# Exploring a minibinder for a mycobacterial YbjN domain protein

The target is a YbjN domain-containing protein from Mycobacteriaceae. Its binding site spans several strands and adjoining loops, with hydrophobic and polar side chains lying close together.

Target sequence: MTDPESGADEILDRVYRVLHPVLPVTRESDGALTADYEGTLTSIRVVTIVTGLDVVSLSQVLAWDVAVNAKSRHLVDGLAQKSLFGNILLIAKGRKADVLLRYNFPATGIDDDDALMTLLMMVFATGSDARKALGN

Starting minibinder, 82 residues: GRRRRLKVFEASPSELLLMLLFYAAKNDASFDADALEGLSGNVEVDVFVEDEDDDTVTYSFELEDSDGNTGIITIKVKRKKQ

Computed backbone of the complex, before any changes:
């Protein structure tokens, strides 16, 4: 092995191998993976924060260009409070916002591939349920 | 100065606590988790090398949530040599 970045690449390749047999996964030109769970798309990256700390980072767009008002804030707050597998956030863009789900976990925390797949699937399902609750 | 920015990322306070607890345990290090008190939602994290010598590296994690609340976490770890 000659590439000092191979740890993050190896982790992302492991994620690919775990998911590819069970759902569509695309390798993006920027190096991320996109997993398609029942129409809900999750972007998956591995980020090295400091030497020895690699983080698997997942993100989904649950809704685009939502009007920011008391009703949408209340709806998003409710989803966020009930979410076990993902941080659901309202990201303001002036009078509009996007609703995102983000989830981060340390790569070294999950050695078992079945456990890794289960966690990933829980995040995917959480996002899918939240999208439906938002009317998408 | 001497500080060097390594990374900028975003995480929730609980995600950040978990990753730093694992990292500190792995490196027999400690940090003051009180810096995470009062932070909520999405936290922007700026990571720096504050100081390093032949034996140790000191990292800092500068934190800001979406409401403008801030914190800083410092972790000193032993350098791993070949």
């Amino acid at each position: 092995m000659t590439d000092p970045e191979s740890g993050a690449d190896e982790i992302l390749d492991r994620v690919y191998r775990v998911l590819h047999p069970v759902l569509p996964v695309t390798r993006e030109s920027d190096g991320a993976l996109t997993a398609d769970y029942e129409g809900t798309l999750t972007s998956i990256r591995v980020v090295t924060i400091v030497t020895g700390l690699d983080v698997v980072s997942l993100s989904q767009v649950l809704a685009w260009d939502v009007a920011v008002n008391a009703k949408s804030r209340h709806l998003v707050d409710g989803l966020a409070q009930k979410s076990l597998f993902g941080n659901i956030l309202l990201i303001a863009k002036g009078r509009k916002a996007d609703v995102l789900l983000r989830y981060n976990f340390p790569a070294t925390g999950i050695d078992d591939d079945d456990a890794l797949m289960t966690l990933l699937m829980m995040v995917f399902a959480t996002g899918s349920d939240a999208r439906k609750a938002l009317g998408n | 100065g001497r500080r060097r920015r390594l990374k900028v990322f975003e995480a929730s306070p609980s995600e950040l606590l978990l990753m730093l607890l694992f990292y500190a345990a792995k490196n027999d290090a400690s940090f003051d988790a009180d810096a995470l008190e009062g932070l909520s939602g999405n936290v922007e994290v700026d990571v720096f090398v504050e100081d390093e010598d032949d034996d140790t590296v000191t990292y800092s994690f500068e934190l800001e949530d979406s409401d403008g609340n801030t914190g800083i976490i410092t972790i000193k770890v032993k350098r791993k040599k070949q």

All structures and binding outcomes here are computed predictions, and none comes from an assay. Each variant makes substitutions in the working design, the best binder so far, and is compared with it. Residues belong to the binder unless marked as the target's.

## Phe10, Lys15, Ile19 and His23

What happens with phenylalanine in place of Glu10, lysine in place of Glu15, isoleucine in place of Met19 and histidine in place of Tyr23? On the first strand, Glu10 forms a salt bridge with target Arg102. Along the first helix, Glu15 hydrogen-bonds to target Asn104, Met19 touches target Val55, and Tyr23 covers target Val50, Gly52 and Leu53.

The variant scores far below the start and has no reliable modelled placement. Lost polar pairings may be responsible, but no single substitution can be blamed.

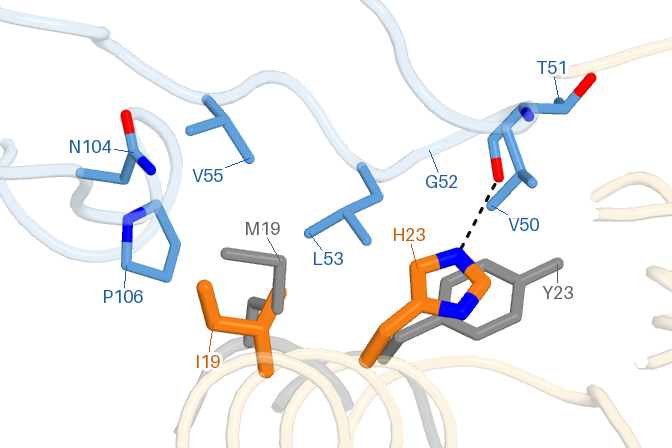
Histidine in place of Tyr23 and isoleucine in place of Met19 near target Val50, Leu53 and Val55, with old side chains gray, new ones orange and target residues blue. The close-ups each come from a single predicted structure, whose polar contacts are dashed; some don't hold up in repeat predictions, and the text doesn't count them.

## Tyrosine in place of Glu15

What does tyrosine in place of Glu15 do alone? The glutamate lies against target Tyr103 and hydrogen-bonds to both the backbone and side chain of target Asn104.

This is predicted to destabilize the complex severely, leaving the binder's position uncertain. A bulky ring probably cannot reproduce the compact carboxylate's hydrogen bonds.

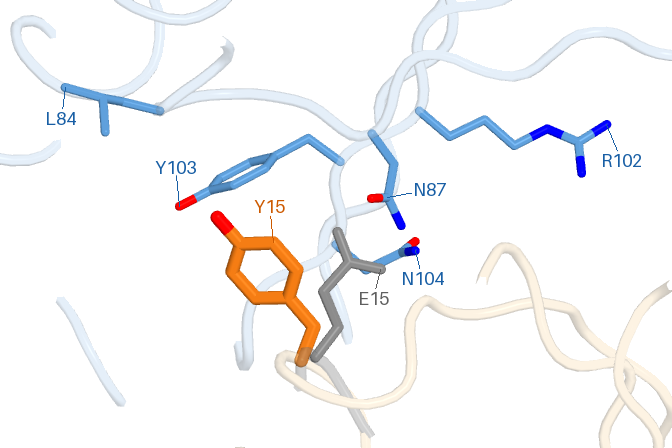
Tyrosine in place of Glu15, overlaid on the earlier pose near target Tyr103 and Asn104.

## Valine in place of Leu20

Does valine in place of Leu20 matter? This helix leucine only grazes target Leu53.

The substitution is predicted to be harmless but brings no gain, so Leu20 stays. Val20 makes no lasting contact, while Met19 reaches target Asn104. Position 20 seems peripheral.

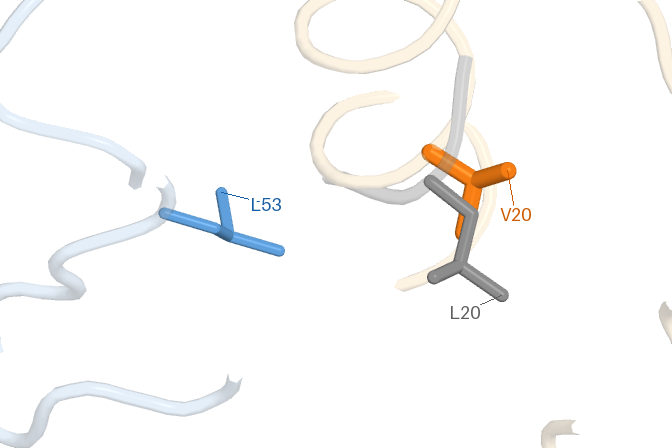
Valine in place of Leu20 near target Leu53.

## Pro7, Thr12 and Val27

How does the binder respond to proline in place of Lys7, threonine in place of Ser12 and valine in place of Asn27? Strand residue Lys7 rests on target Val47 and Ile49, loop residue Ser12 hydrogen-bonds to target Asn87, and helix residue Asn27 has no regular partner.

The variant scores about level and is set aside. Pro7 loses the lysine's contacts, and Thr12 touches target Asn87 without the hydrogen bond. Phe9 gains contact with target Val55 and Asn104, perhaps compensating.

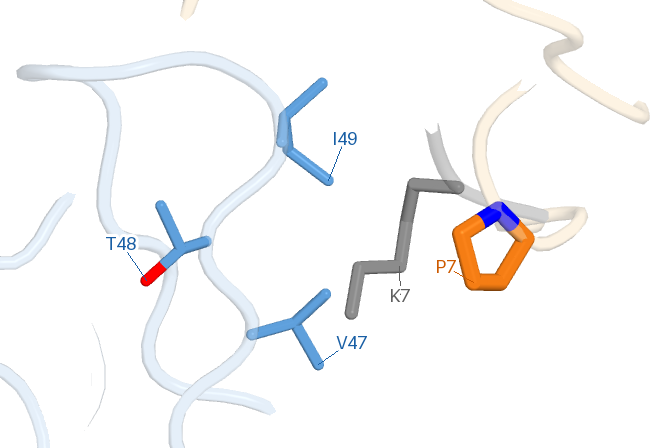
Proline in place of Lys7 beside target Val47, Thr48 and Ile49.

## Asparagine in place of Lys26

What follows from asparagine in place of Lys26, a helix residue that hydrogen-bonds to the backbone of target Gly52?

Predicted binding hardly changes, and Lys26 remains. The shorter asparagine loses the bond, while Met19 meets target Asn104 and Phe61 meets target Ile49. That bond appears dispensable.

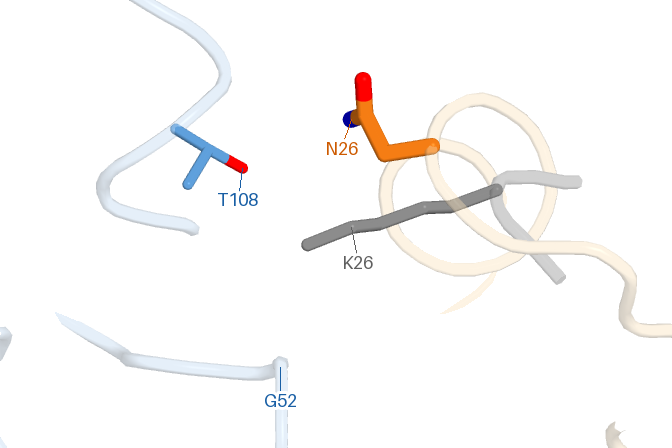
Asparagine in place of Lys26 near target Gly52 and Thr108.

## Tyr15, Leu23 and Arg59

What if tyrosine in place of Glu15 comes with leucine in place of Tyr23 and arginine in place of Tyr59? Glu15 bonds to target Asn104, while Tyr23 and third-strand Tyr59 both touch target Val50.

The combination is predicted to be very harmful, and no dependable pose emerges. Tyr15 was damaging alone and could account for this.

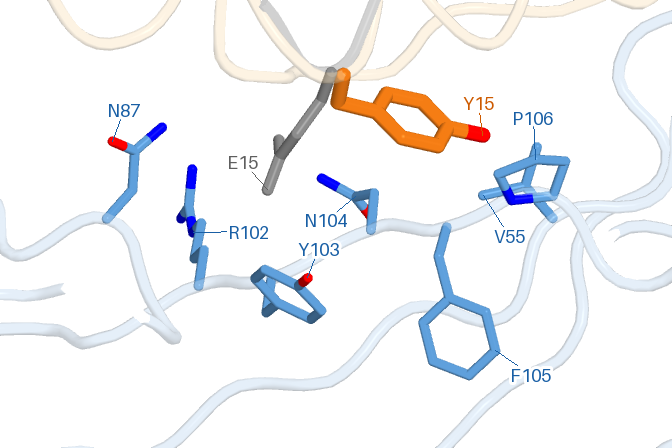
Tyrosine in place of Glu15, superimposed on the earlier pose beside target Arg102, Tyr103 and Asn104.

## Aspartate in place of Leu18

How does aspartate in place of Leu18 fare? This helix leucine leans against target Pro106.

It is predicted to stabilize the complex, and Asp18 joins the working design. The aspartate has no persistent target contact, so its contacts do not explain the gain.

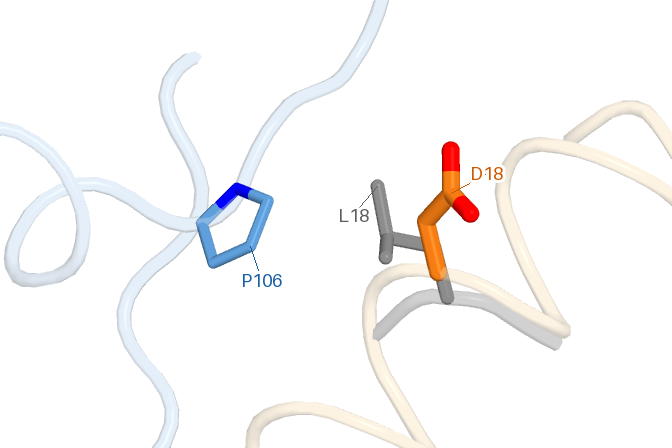
Aspartate in place of Leu18 near target Pro106.

## Val6, Tyr7, Trp15 and Ile23

What comes of valine in place of Leu6, tyrosine in place of Lys7, tryptophan in place of Glu15 and isoleucine in place of Tyr23? Leu6 brushes target Val50, and Lys7 touches target Val47. Glu15 now bonds to target Asn87 as well as Asn104, and Tyr23 to the backbone of target Thr51.

The variant scores far below the working design, with no trustworthy placement. A large ring at position 15 is again a likely cause, though the other substitutions may contribute.

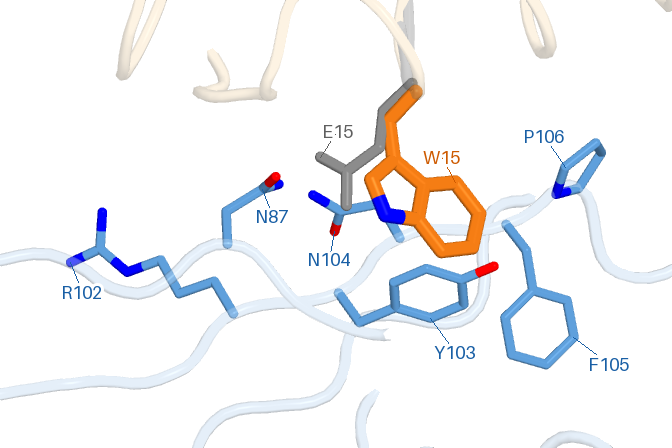
Tryptophan in place of Glu15, laid onto the earlier pose near target Asn87 and Asn104.

## Ile19, Leu23, Lys44 and Ser82

What about isoleucine in place of Met19, leucine in place of Tyr23, lysine in place of Glu44 and serine in place of Gln82? Met19 touches target Val55, and Tyr23 engages target Val50 through Leu53. Second-strand Glu44 and terminal Gln82 have no lasting target contact.

The set is predicted to destabilize the complex greatly. Ile19 reaches target Leu53, Val55 and Pro106. Leu23 retains target Val50 and Leu53 but loses Gly52 and the Thr51 hydrogen bond, making the missing tyrosine a plausible cause.

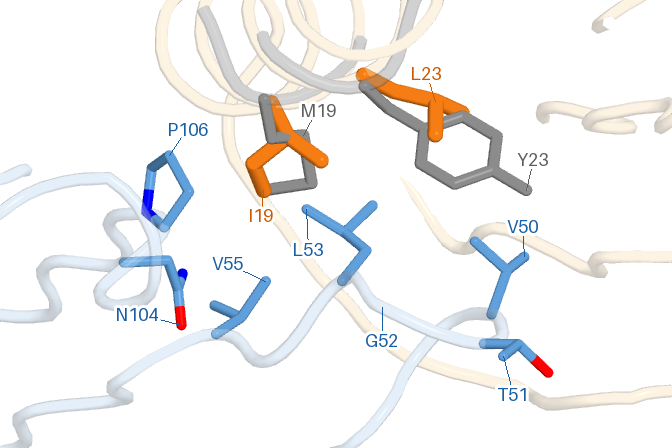
Leucine in place of Tyr23 and isoleucine in place of Met19 near target Val50, Leu53, Val55 and Pro106.

## Lys10, Gly11 and Pro15

What is the effect of lysine in place of Glu10, glycine in place of Ala11 and proline in place of Glu15? Glu10 pairs with target Arg102, Ala11 skims target Asn104, and Glu15 bonds to target Asn87 and Asn104.

Together they are predicted to be very harmful, and the binder cannot be placed confidently. Lysine may repel the arginine, glycine may loosen the strand, and proline cannot supply the glutamate's bonds.

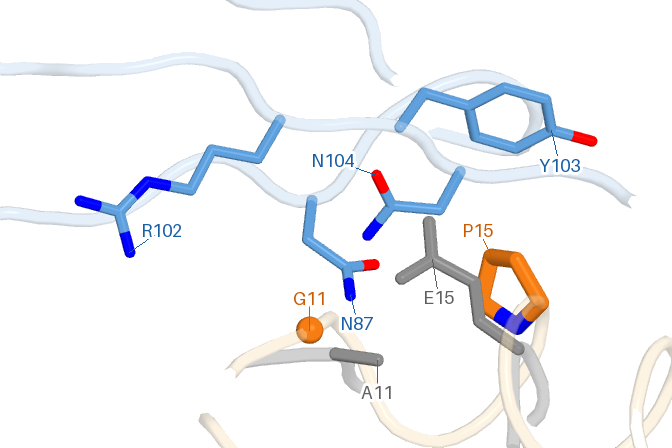
Proline in place of Glu15 and glycine in place of Ala11 near target Asn87, Arg102 and Asn104.

## Ala14, Ile19 and Ala22

How does the helix take alanine in place of Ser14, isoleucine in place of Met19 and alanine in place of Phe22? Ser14 has no regular partner, Met19 touches target Val55, and Phe22 covers target Pro106, Thr108 and Gly109.

This variant scores above the working design, and all three substitutions are kept. Ile19 spans target Leu53, Val55 and Pro106, while Ala22 retains only Pro106. Binder Val47 gains contact with target Ile49, and Tyr23 loses its bond to target Thr51. Broader hydrophobic packing by Ile19 may help, but its effect is not isolated, and it also appeared in two poor variants that replaced Tyr23.

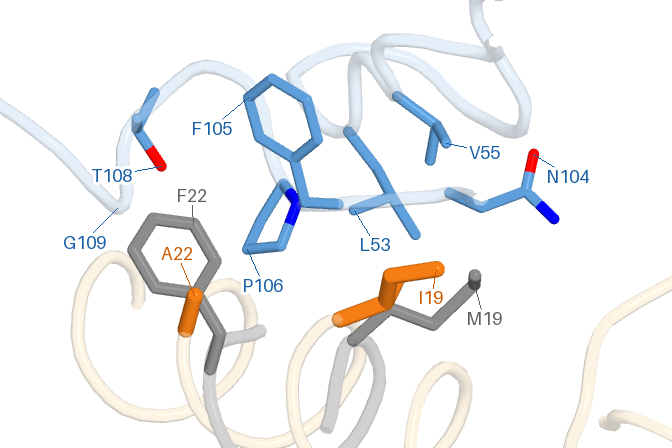
Isoleucine in place of Met19 and alanine in place of Phe22 near target Leu53, Val55 and Pro106.

## Arginine in place of Glu44

Does arginine in place of Glu44 make a difference? It reverses a second-strand charge that has no consistent target partner.

The predicted effect is neutral, and Glu44 stays. Arg44 also finds no partner, which probably explains the indifference.

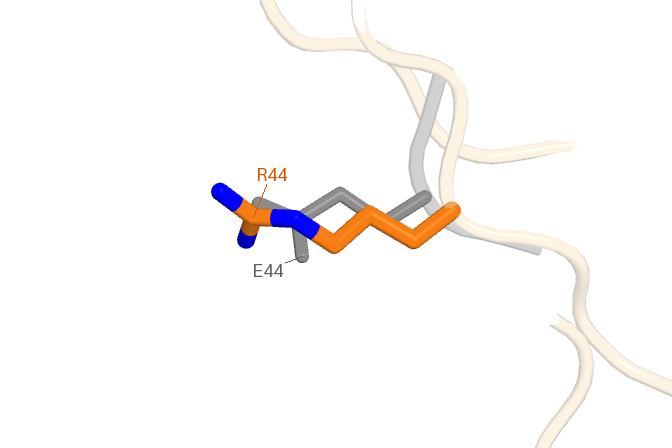
Arginine in place of Glu44, with no target residue near enough to draw.

## Pro2, Phe20, Lys25 and Lys79

What results from proline in place of Arg2, phenylalanine in place of Leu20, lysine in place of Ala25 and lysine in place of Arg79? Positions 2 and 79 lie in loops and the others in the helix. Only Leu20 grazes the target, at Leu53.

The set is predicted to be helpful, and all four are carried forward. None of the new side chains holds a target contact. Lys7 gains target Thr48, but the contacts offer little explanation.

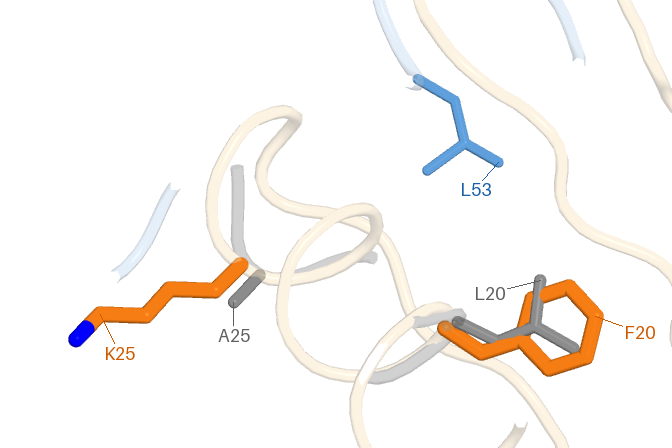
Phenylalanine in place of Leu20 and lysine in place of Ala25, with target Leu53.

## Leu7, Arg10, Leu15 and Ala47

Where do leucine in place of Lys7, arginine in place of Glu10, leucine in place of Glu15 and alanine in place of binder Val47 lead? Lys7 lies along target Val47, Thr48 and Ile49, the glutamates engage target Arg102 and Asn104, and binder Val47 touches target Ile49.

The variant scores far below the working design and lacks a reliable pose. Leucine is close to glutamate in size, hinting that position 15 needs polarity, although Arg10 could also repel target Arg102.

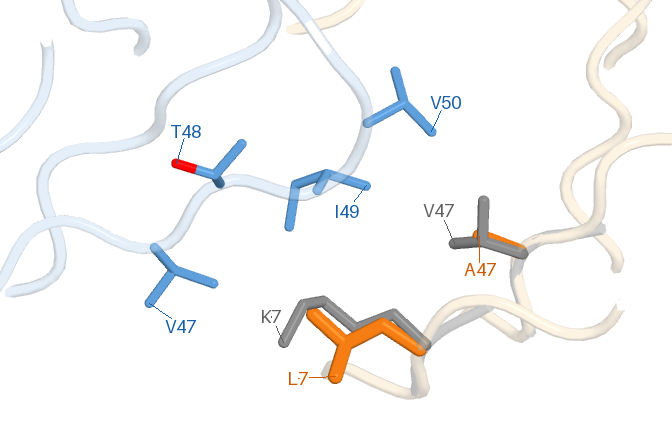
Leucine in place of Lys7 and alanine in place of binder Val47, overlaid on the earlier pose near target Val47 through Val50.

## Ile9, Ile10, Val19 and Phe23

What happens with isoleucine in place of both Phe9 and Glu10, valine in place of Ile19 and phenylalanine in place of Tyr23? Phe9 touches target Ile49, Val55 and Asn104. Glu10 pairs with target Arg102 and makes a backbone hydrogen bond to target Asn104. Ile19 and Tyr23 both meet target Leu53 and nearby residues.

The substitutions are predicted to destabilize the complex sharply. Val19 and Phe23 keep their predecessors' partners, but Ile9 loses target Asn104, and Ile10 keeps only the backbone bond. The lost salt bridge is a reasonable suspect, though it is not tested alone.

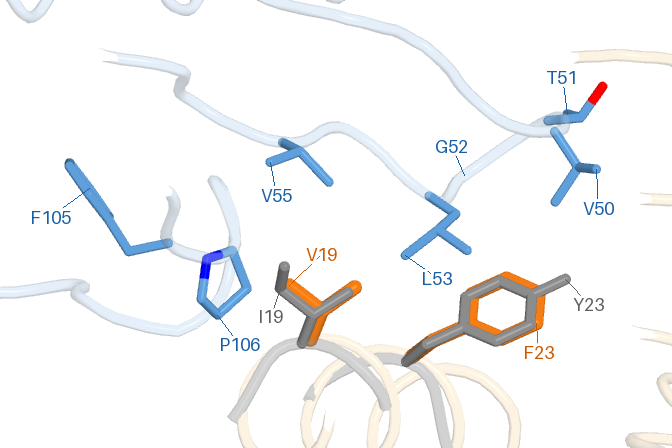
Valine in place of Ile19 and phenylalanine in place of Tyr23 near target Val50, Leu53, Val55 and Pro106.

## Thr22, Tyr42, Trp47 and Ser59

How do threonine in place of Ala22, tyrosine in place of loop residue Asn42, tryptophan in place of binder Val47 and serine in place of Tyr59 fare? The originals touch target Pro106, Leu89, Ile49 and Val50, respectively.

They are predicted to be very harmful. Thr22 keeps its contact, and Tyr42 adds a hydrogen bond to target Asn87, but Trp47 and Ser59 scarcely reach their partners. Lys7 loses target Thr48 and Ile49, and Phe61 loses target Leu53. Weakened packing probably outweighs the new bond.

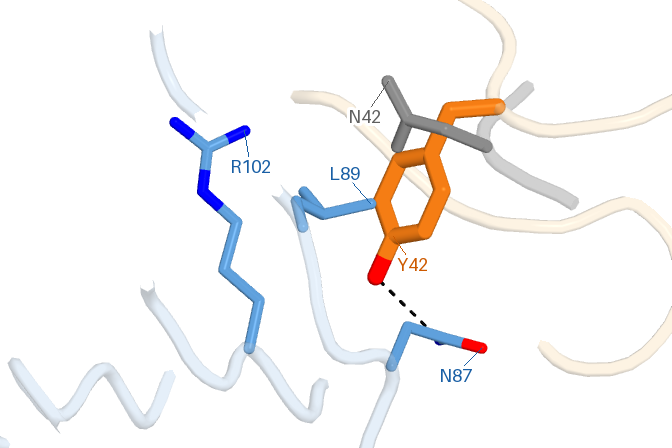
Tyrosine in place of Asn42 near target Asn87, Leu89 and Arg102.

## Methionine in place of Leu63

What does methionine in place of Leu63 do? This third-strand leucine has no sustained target contact.

The variant scores about level, so Leu63 stays. Methionine likewise makes no lasting contact and probably acts as a similar hydrophobic filler.

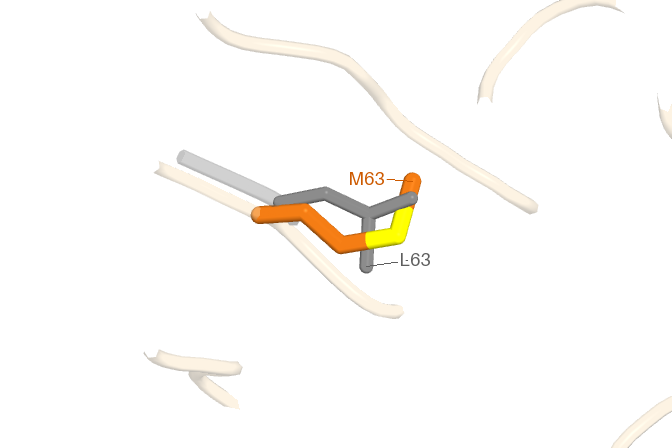
Methionine in place of Leu63, with no target residue close enough to show.

## The resulting design and what the target wants

The best design scores far above the start. It carries Pro2, Ala14, Asp18, Ile19, Phe20, Ala22, Lys25 and Lys79.

Its sequence: GPRRRLKVFEASPAELLDIFLAYAKKNDASFDADALEGLSGNVEVDVFVEDEDDDTVTYSFELEDSDGNTGIITIKVKKKKQ

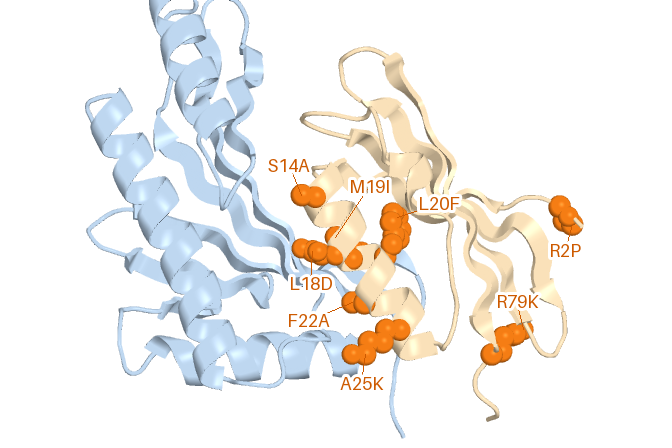
The whole final complex, with the target pale blue, the binder pale orange and side chains that differ from the start as orange spheres.

The predictions most clearly favor glutamate at position 15, hydrogen-bonded to the backbone and side chain of target Asn104. Every variant replacing it loses a dependable pose. They also favor Glu10 opposite target Arg102 and Tyr23 against target Val50, Gly52 and Leu53, although neither is changed alone.

Around these, the favored design covers the target's hydrophobic surface: Phe9 on Ile49 and Val55, Ile19 on Leu53, Val55 and Pro106, binder Val47 on Ile49, Tyr59 on Val50, and Phe61 on Leu53. Large hydrophobic side chains appear unnecessary at positions 18 and 22, and the contacts of Lys7 and Lys26 seem expendable.

The predictions argue against aromatic, aliphatic or positive replacements for Glu15. More tentatively, they discourage removing the negative charge at 10, replacing Tyr23, or greatly resizing the side chains at 47 and 59.